Engineer: The target is a zinc-binding dehydrogenase from the Mycobacterium ulcerans group: MPFADYNLAPLPAGVDPVHLASIGDNLALGWEVVVPTVAEIADPRVAVFGGTGSIGLYCVDAAVHCAGAHTVYYDDDPVRMAVAEQLGAEVADINGKREKNFDLAVDASADPERLKMALRSVVPEGHVNSVGIYFQDVALPMLQLYMRGVHFHNGKGHARPSMTPTLDAVAANVLHPQLVTSGIYGWDEMPEVLTSKQAGHKPIFVLDASGH

The starting antibody Fv, numbered sequentially along each chain, is: VH: QVQLQQSDAELVKPGASVKISCKASGYTVTFLIFHWVKQKPEQGLEWIGYIRPESGRTKYNEKFKGKATLTADKSSSTAYMQLNSLTSEDSAVYFCKMNVLDYWGQGTTLTVSS VL: DIVMTQSQKFMSTSLGNRVSVTCKASQNVKKWLAWFQQKPGQSPKTLIYSTSVRNSGVPDRFTGSGSGTDFTLTINNVQSEDLAEYFCQQTNNTPYTFGGGTKLEIK

Predicted starting complex, target first:
Amino acid sequence: MPFADYNLAPLPAGVDPVHLASIGDNLALGWEVVVPTVAEIADPRVAVFGGTGSIGLYCVDAAVHCAGAHTVYYDDDPVRMAVAEQLGAEVADINGKREKNFDLAVDASADPERLKMALRSVVPEGHVNSVGIYFQDVALPMLQLYMRGVHFHNGKGHARPSMTPTLDAVAANVLHPQLVTSGIYGWDEMPEVLTSKQAGHKPIFVLDASGH
Amino acid sequence: QVQLQQSDAELVKPGASVKISCKASGYTVTFLIFHWVKQKPEQGLEWIGYIRPESGRTKYNEKFKGKATLTADKSSSTAYMQLNSLTSEDSAVYFCKMNVLDYWGQGTTLTVSS
Amino acid sequence: DIVMTQSQKFMSTSLGNRVSVTCKASQNVKKWLAWFQQKPGQSPKTLIYSTSVRNSGVPDRFTGSGSGTDFTLTINNVQSEDLAEYFCQQTNNTPYTFGGGTKLEIK
């Protein structure tokens, strides 16, 4: 079976395969949309606009612990905001006052209004990376983008090239995917399903990560 | 586990230069930041600056511009700090630190003595 | 430069007590404040970052609180291994300045 993407990357020593069985692509995507962008920025300030799912929280983990960035997580869900704070981000209500001085804003929301907030939140020549999947056209604030010279990227991720550095970060205790999975998906409430018929099976976590 | 190993203690004469190394192991350091910190007993801790090995970008405390030069070799996961025109005020313990959690080097003692 | 002031240079306590180490910034540093522990002859160790987030392996008897300009490290149920010097550091703006330190002694 040559098509289990996370099964193709060698696992570093110390990584618990159960913790990563259902989250590999999303964890690597979170790393990819943050770490390379801020590697060239001296004192990165990062915003993450959350929404459905957990990808925004993986982005927070990478921003705080891999990039050393001052990170603000914008959302309205108390559970996701609590996880973001536990990861070391400042949390802010999406409906409140927003800072507009970020070097990178990540749109992890799939919400056109949050995407537009992200686009308005970066410094001149700042970066906006969107991992949201949008099935409808979105009107963009083109004059504001023009005036500030915003670098906007919206694209399907390349999780495979980022898998090795991501797994190395988990093994070194730099990334903390278990905080996201336990806080969002109730990991401890689902281990029985994952281990019952076991033996490397494609897991319910892939479905849970994509659906929620 | 990440470890930072610094070069050995140095005893040098005033006016000389010294280059202190900090080698990271146990993690690929492509996108990490190395910070340098000076500690004198009577002056506490002072932040010197940082370097990002991937880009070579640096930031310095203005107090140390001209005194310290930060470089890195990403292929060997090693950061360097060169201190120039040494005086007795440069005698201190120098630490490297990654911006990730609890990763400090063991410190390098520099003694500037005539 | 942002001046970080730890007004208490020395503190003495007994095992099991609660102590609070304070740190005041000359300007608003939001939550971008860290606490370090340094034992004699050793490198500093990161206890807390982002004001209140414990670093991995740090016991839950260490807590951090505050925001803006006023910050507190609280050590509950002080243990003999807590004999150390404690420093704050702001990372809001370069240069990333440290407080002067607070030495904790155990009677």

Analyst: All structures and outcomes here are computed predictions about the interface, not measurements.

Engineer: What happens with VH S55H, VH L101N and VL N92Q together?

Analyst: The design ranks worse. In CDR-H3, Asn101 trades leucine's contact with target His65 for a hydrogen bond to the target's Asn173 backbone. VH His55 adds contact with target Ala39, while VL Gln92 still only grazes target His70. No single mutation can be blamed.

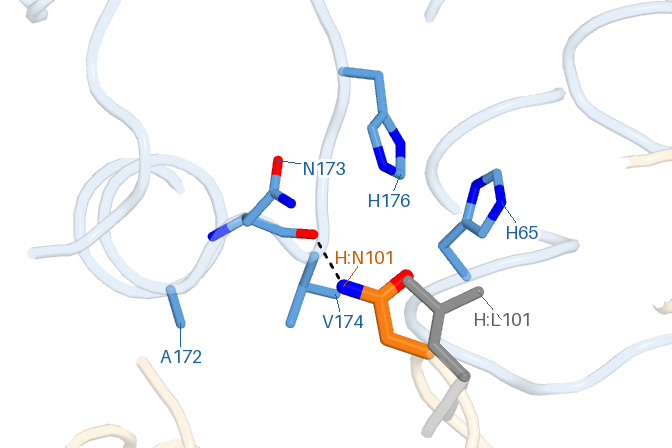
VH L101N near target His65 and Asn173, with the old side chain gray, the new one orange and target residues blue. In every panel, a dashed line is a polar contact in that particular model; the discussion ignores those that don't recur across predictions.

Engineer: And VH F31Y, in CDR-H1?

Analyst: It is predicted to be neutral. Tyrosine keeps the ring against target Trp31 and Val35 and also reaches Ala39, but VH Tyr50 and VH Leu101 lose contacts, possibly offsetting that gain.

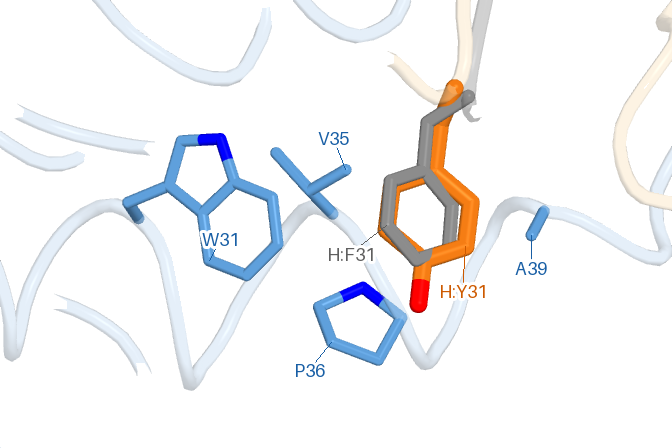
VH F31Y beside target Trp31, Val35 and Ala39.

Engineer: What about VH R57V, in CDR-H2?

Analyst: This ranks better and becomes the current lead. Arginine's hydrogen bond to the target's Glu40 backbone goes, while valine rests against both Glu40 and Ala42. A compact nonpolar group may suit this loop better than a long, flexible one.

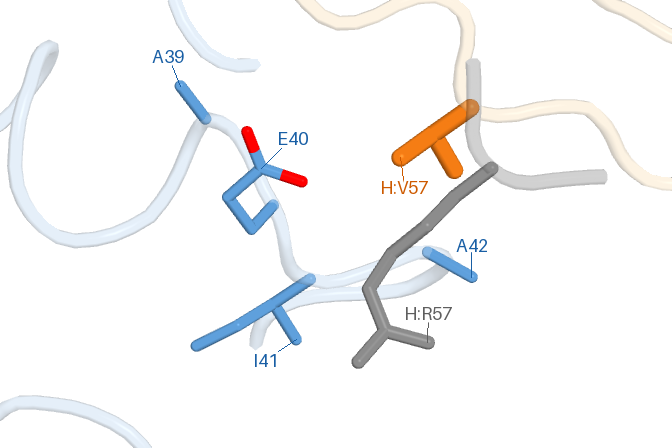
VH R57V with target Glu40 and Ala42.

Engineer: How does VH S55V fare nearby?

Analyst: It ranks worse. In the current lead, serine hydrogen-bonds to the target's Ala39 backbone. Valine touches target Glu40 but has no hydroxyl, which probably explains the decline.

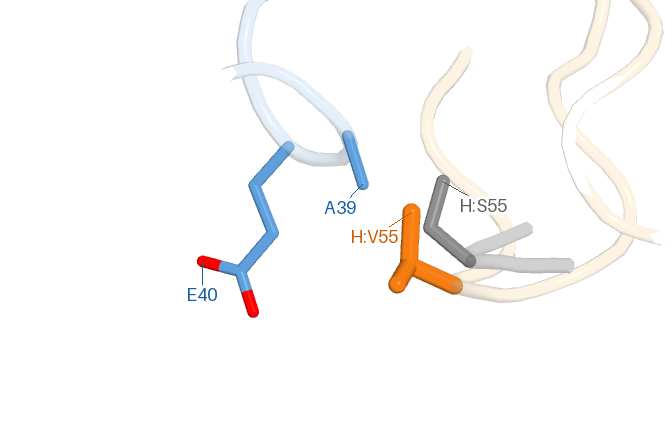
VH S55V with target Ala39 and Glu40.

Engineer: Suppose we combine VH Y103N and VL Y49N.

Analyst: The prediction is strongly deleterious. VH Tyr103 hydrogen-bonds to the target's Ala172 backbone, and framework residue VL Tyr49 both bonds to and lies against target His65. Neither asparagine keeps a stable contact, presumably being too short.

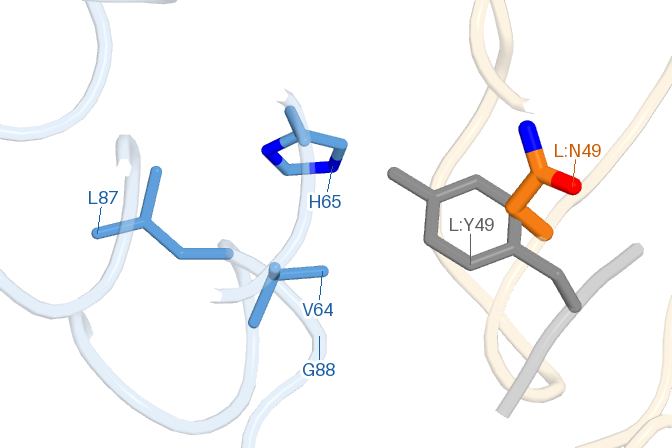
VL Y49N near target His65.

Engineer: What do VH Y50W and VL K31H do?

Analyst: They rank far worse. VH Trp50 still bonds to target Asp43 but loses tyrosine's bond to the Ala42 backbone. VL His31 shifts a backbone bond from target Ala89 to Glu90, and VL Trp32 loses touch with Glu90. These modest changes don't fully explain so large a drop.

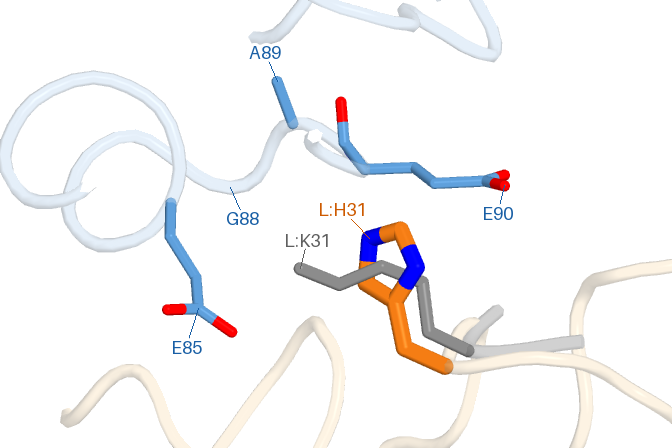
VL K31H with target Ala89 and Glu90.

Engineer: How about VH T30Y, VL V53F and VL Y96F?

Analyst: That round is predicted to be highly deleterious. The complex cannot be placed reliably, so the new contacts are unknown. In the current lead, VH Thr30 skims target Pro165, VL Val53 meets target Gln86, and VL Tyr96 bonds to target Asp43. Added bulk or the missing hydroxyl could be responsible.

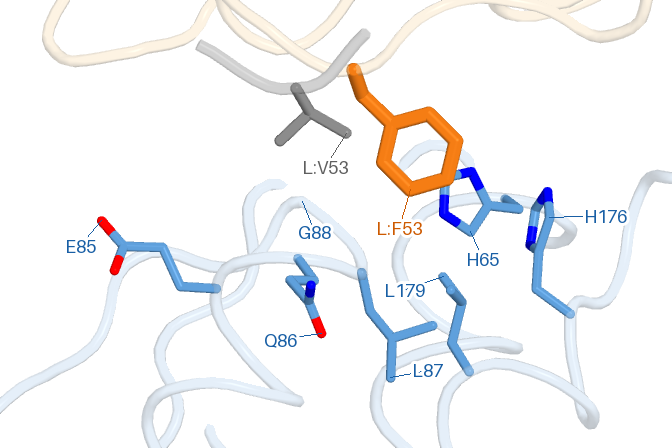
VL V53F near target Gln86.

Engineer: And VH T28D with VH Y50F?

Analyst: The ranking is essentially unchanged, so the current lead stays. VH Asp28, like threonine, only brushes target Asp168. VH Phe50 stays against target Ala42 but gives up the bonds to Ala42 and Asp43, suggesting that the hydroxyl is dispensable in this setting.

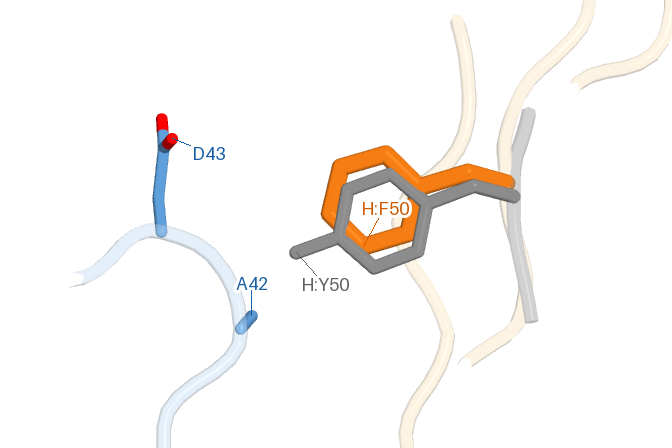
VH Y50F with target Ala42 and Asp43.

Engineer: What comes of VL Y49G, S50D and V53T?

Analyst: They rank much worse, with no trustworthy model of the complex. The original residues contact target His65, Gly88 and Gln86, respectively. Glycine removes a ring and aspartate brings charge to a backbone contact, so either could plausibly hurt.

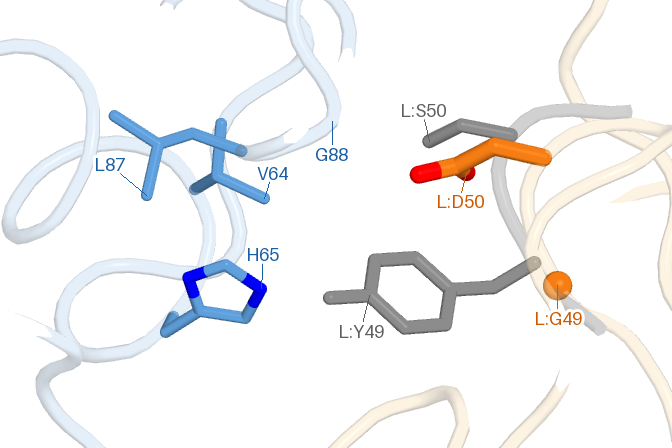
VL Y49G and S50D near target His65 and Gly88.

Engineer: What if VL Y49R accompanies VH T28Y?

Analyst: The pair is predicted to be strongly deleterious, and the binding arrangement is uncertain. Arginine may substitute poorly for the ring against target His65, although VH Tyr28 also adds bulk near target Asp168.

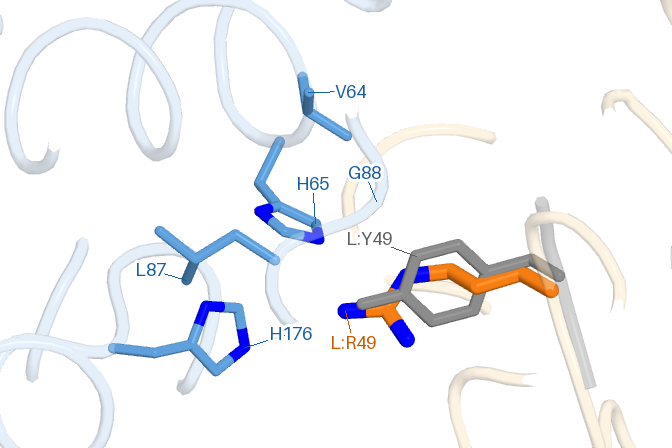
VL Y49R near target His65.

Engineer: How does VH N99H, in CDR-H3, compare?

Analyst: It comes out neutral and is not kept. Asparagine bonds to the target's His65 backbone, whereas histidine touches Gly68 and bonds to its backbone. One polar contact apparently replaces another.

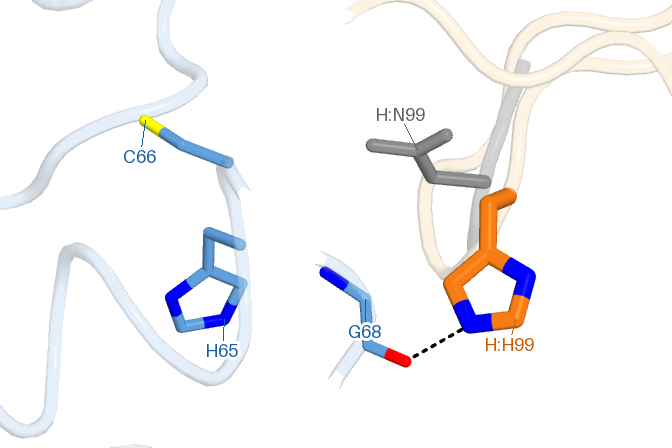
VH N99H with target His65 and Gly68.

Engineer: Now VH F31Y together with VL K30R?

Analyst: The combination is predicted to be beneficial and becomes the current lead. VH Tyr31 again adds target Ala39. In CDR-L1, Arg30 keeps lysine's salt bridge to target Glu99 and adds one to Glu90, despite the like-charged Arg45 nearby. Its broad guanidinium group can span both acids. F31Y was neutral earlier, which points toward arginine, though K30R is not tested alone.

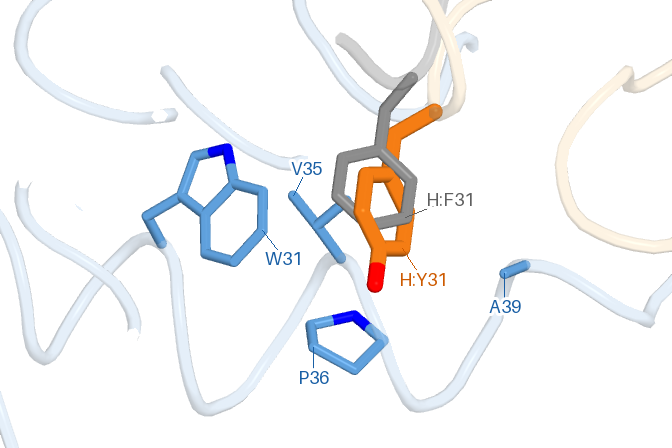
VH F31Y with target Trp31, Val35 and Ala39.

Engineer: What about VH L32G, R52Q and Y103L?

Analyst: These rank far worse and yield no dependable pose. They replace a leucine against target Cys66, an arginine bonded to the target's Ile41 and Ala67 backbones, and the tyrosine bonded to target Ala172. Their separate costs are unknown.

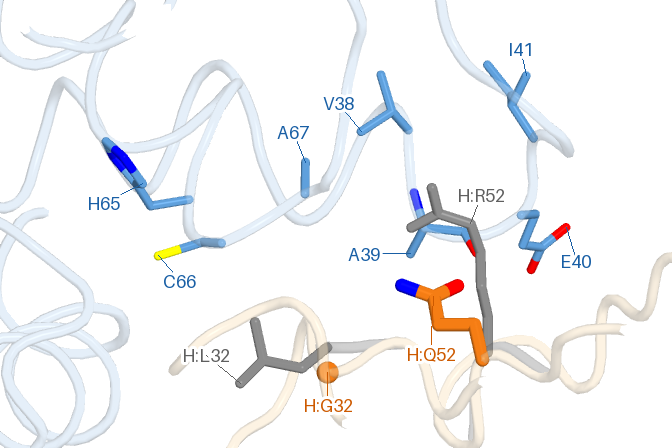
VH R52Q and L32G, overlaid on the earlier design's pose, near target Ile41, Cys66 and Ala67.

Engineer: And VL R30N alone?

Analyst: It is predicted to be severely deleterious. Short, uncharged asparagine loses both salt bridges and makes no lasting contact. VL Lys31 also loses its bridge to target Glu85. This acidic patch appears to need a long, positive side chain at VL position 30.

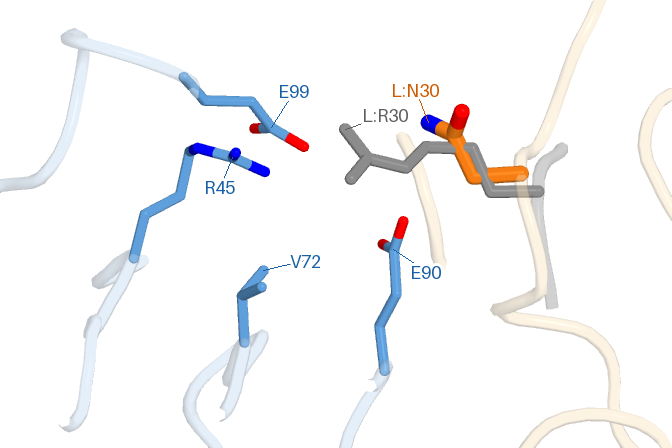
VL R30N near target Glu90 and Glu99.

Engineer: How do VH V29S, VH R52K and VL K31I fare?

Analyst: They rank better, and all three enter the current lead. VH Lys52 bonds to the target's Val38 and Ile41 backbones, where arginine reached Ile41 and Ala67. VL Ile31 gives up lysine's links to target Glu85 and Ala89 but still touches Glu90. VH position 29 has no persistent contact either way. VH Tyr31 gains target Pro36, but the contacts don't reveal which mutation helps.

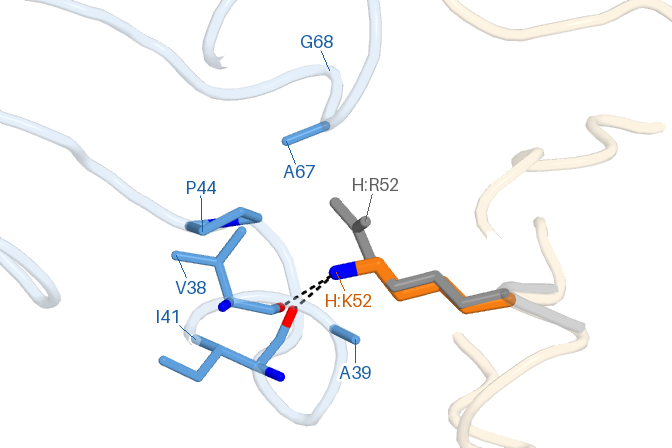
VH R52K with target Val38, Ile41 and Ala67.

Engineer: What about VH Y50F with VH K52N?

Analyst: That ranks worse. VH Phe50 touches target Ala42 instead of bonding to Asp43, and VH Lys59 loses its Asp43 salt bridge. VH Asn52 bonds to the target's Ala39 backbone in place of Val38 and Ile41. The earlier tolerance of Y50F casts suspicion on asparagine, but the background has changed.

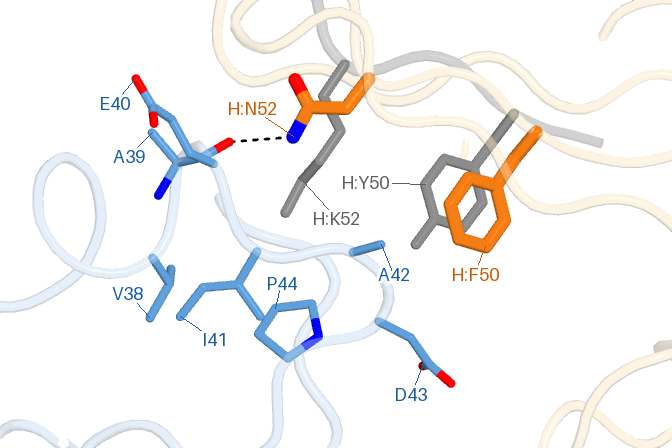
VH K52N and Y50F along target Val38 to Asp43.

Engineer: Which design is best overall?

Analyst: The one carrying VH V29S, F31Y, R52K and R57V with VL K30R and K31I. It ranks far better than the start, with a confidently predicted interface: VH: QVQLQQSDAELVKPGASVKISCKASGYTSTYLIFHWVKQKPEQGLEWIGYIKPESGVTKYNEKFKGKATLTADKSSSTAYMQLNSLTSEDSAVYFCKMNVLDYWGQGTTLTVSS VL: DIVMTQSQKFMSTSLGNRVSVTCKASQNVRIWLAWFQQKPGQSPKTLIYSTSVRNSGVPDRFTGSGSGTDFTLTINNVQSEDLAEYFCQQTNNTPYTFGGGTKLEIK

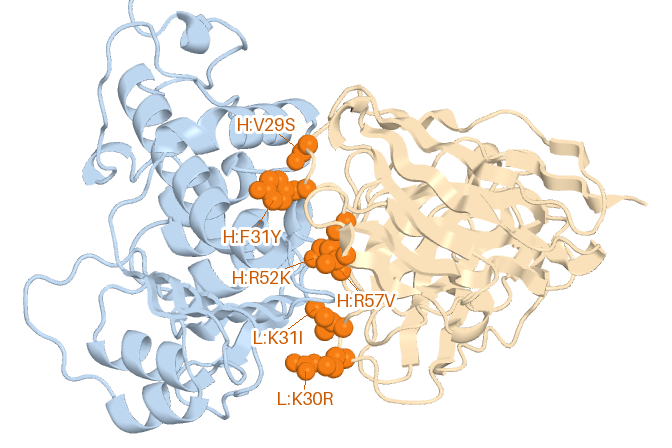
The whole final complex, with the target pale blue, the binder pale orange and side chains that differ from the start as orange spheres.

Engineer: So what does this target want from a binder?

Analyst: The predictions favor a long, positive side chain at VL 30, between target Glu90 and Glu99. Along the target's Val38 to Asp43 stretch, they favor a basic hydrogen-bond donor at VH 52, serine at VH 55 and compact valine at VH 57, with VH Tyr50, VH Lys59 and VL Tyr96 engaging Asp43.

Aromatic rings carry much of the remaining modelled interface: VH Tyr31 at target Trp31 and Val35, VH Tyr27 along the target's Asp168 to Ala172 helix, VL Trp32 at target His70 and Glu90, and VL Tyr49 at target His65.

The clearest changes to avoid are VL R30N and VH S55V. Every variant replacing VL Tyr49 or VH Tyr103 also ranks far worse, though always alongside other mutations, so the predictions tentatively favor keeping both.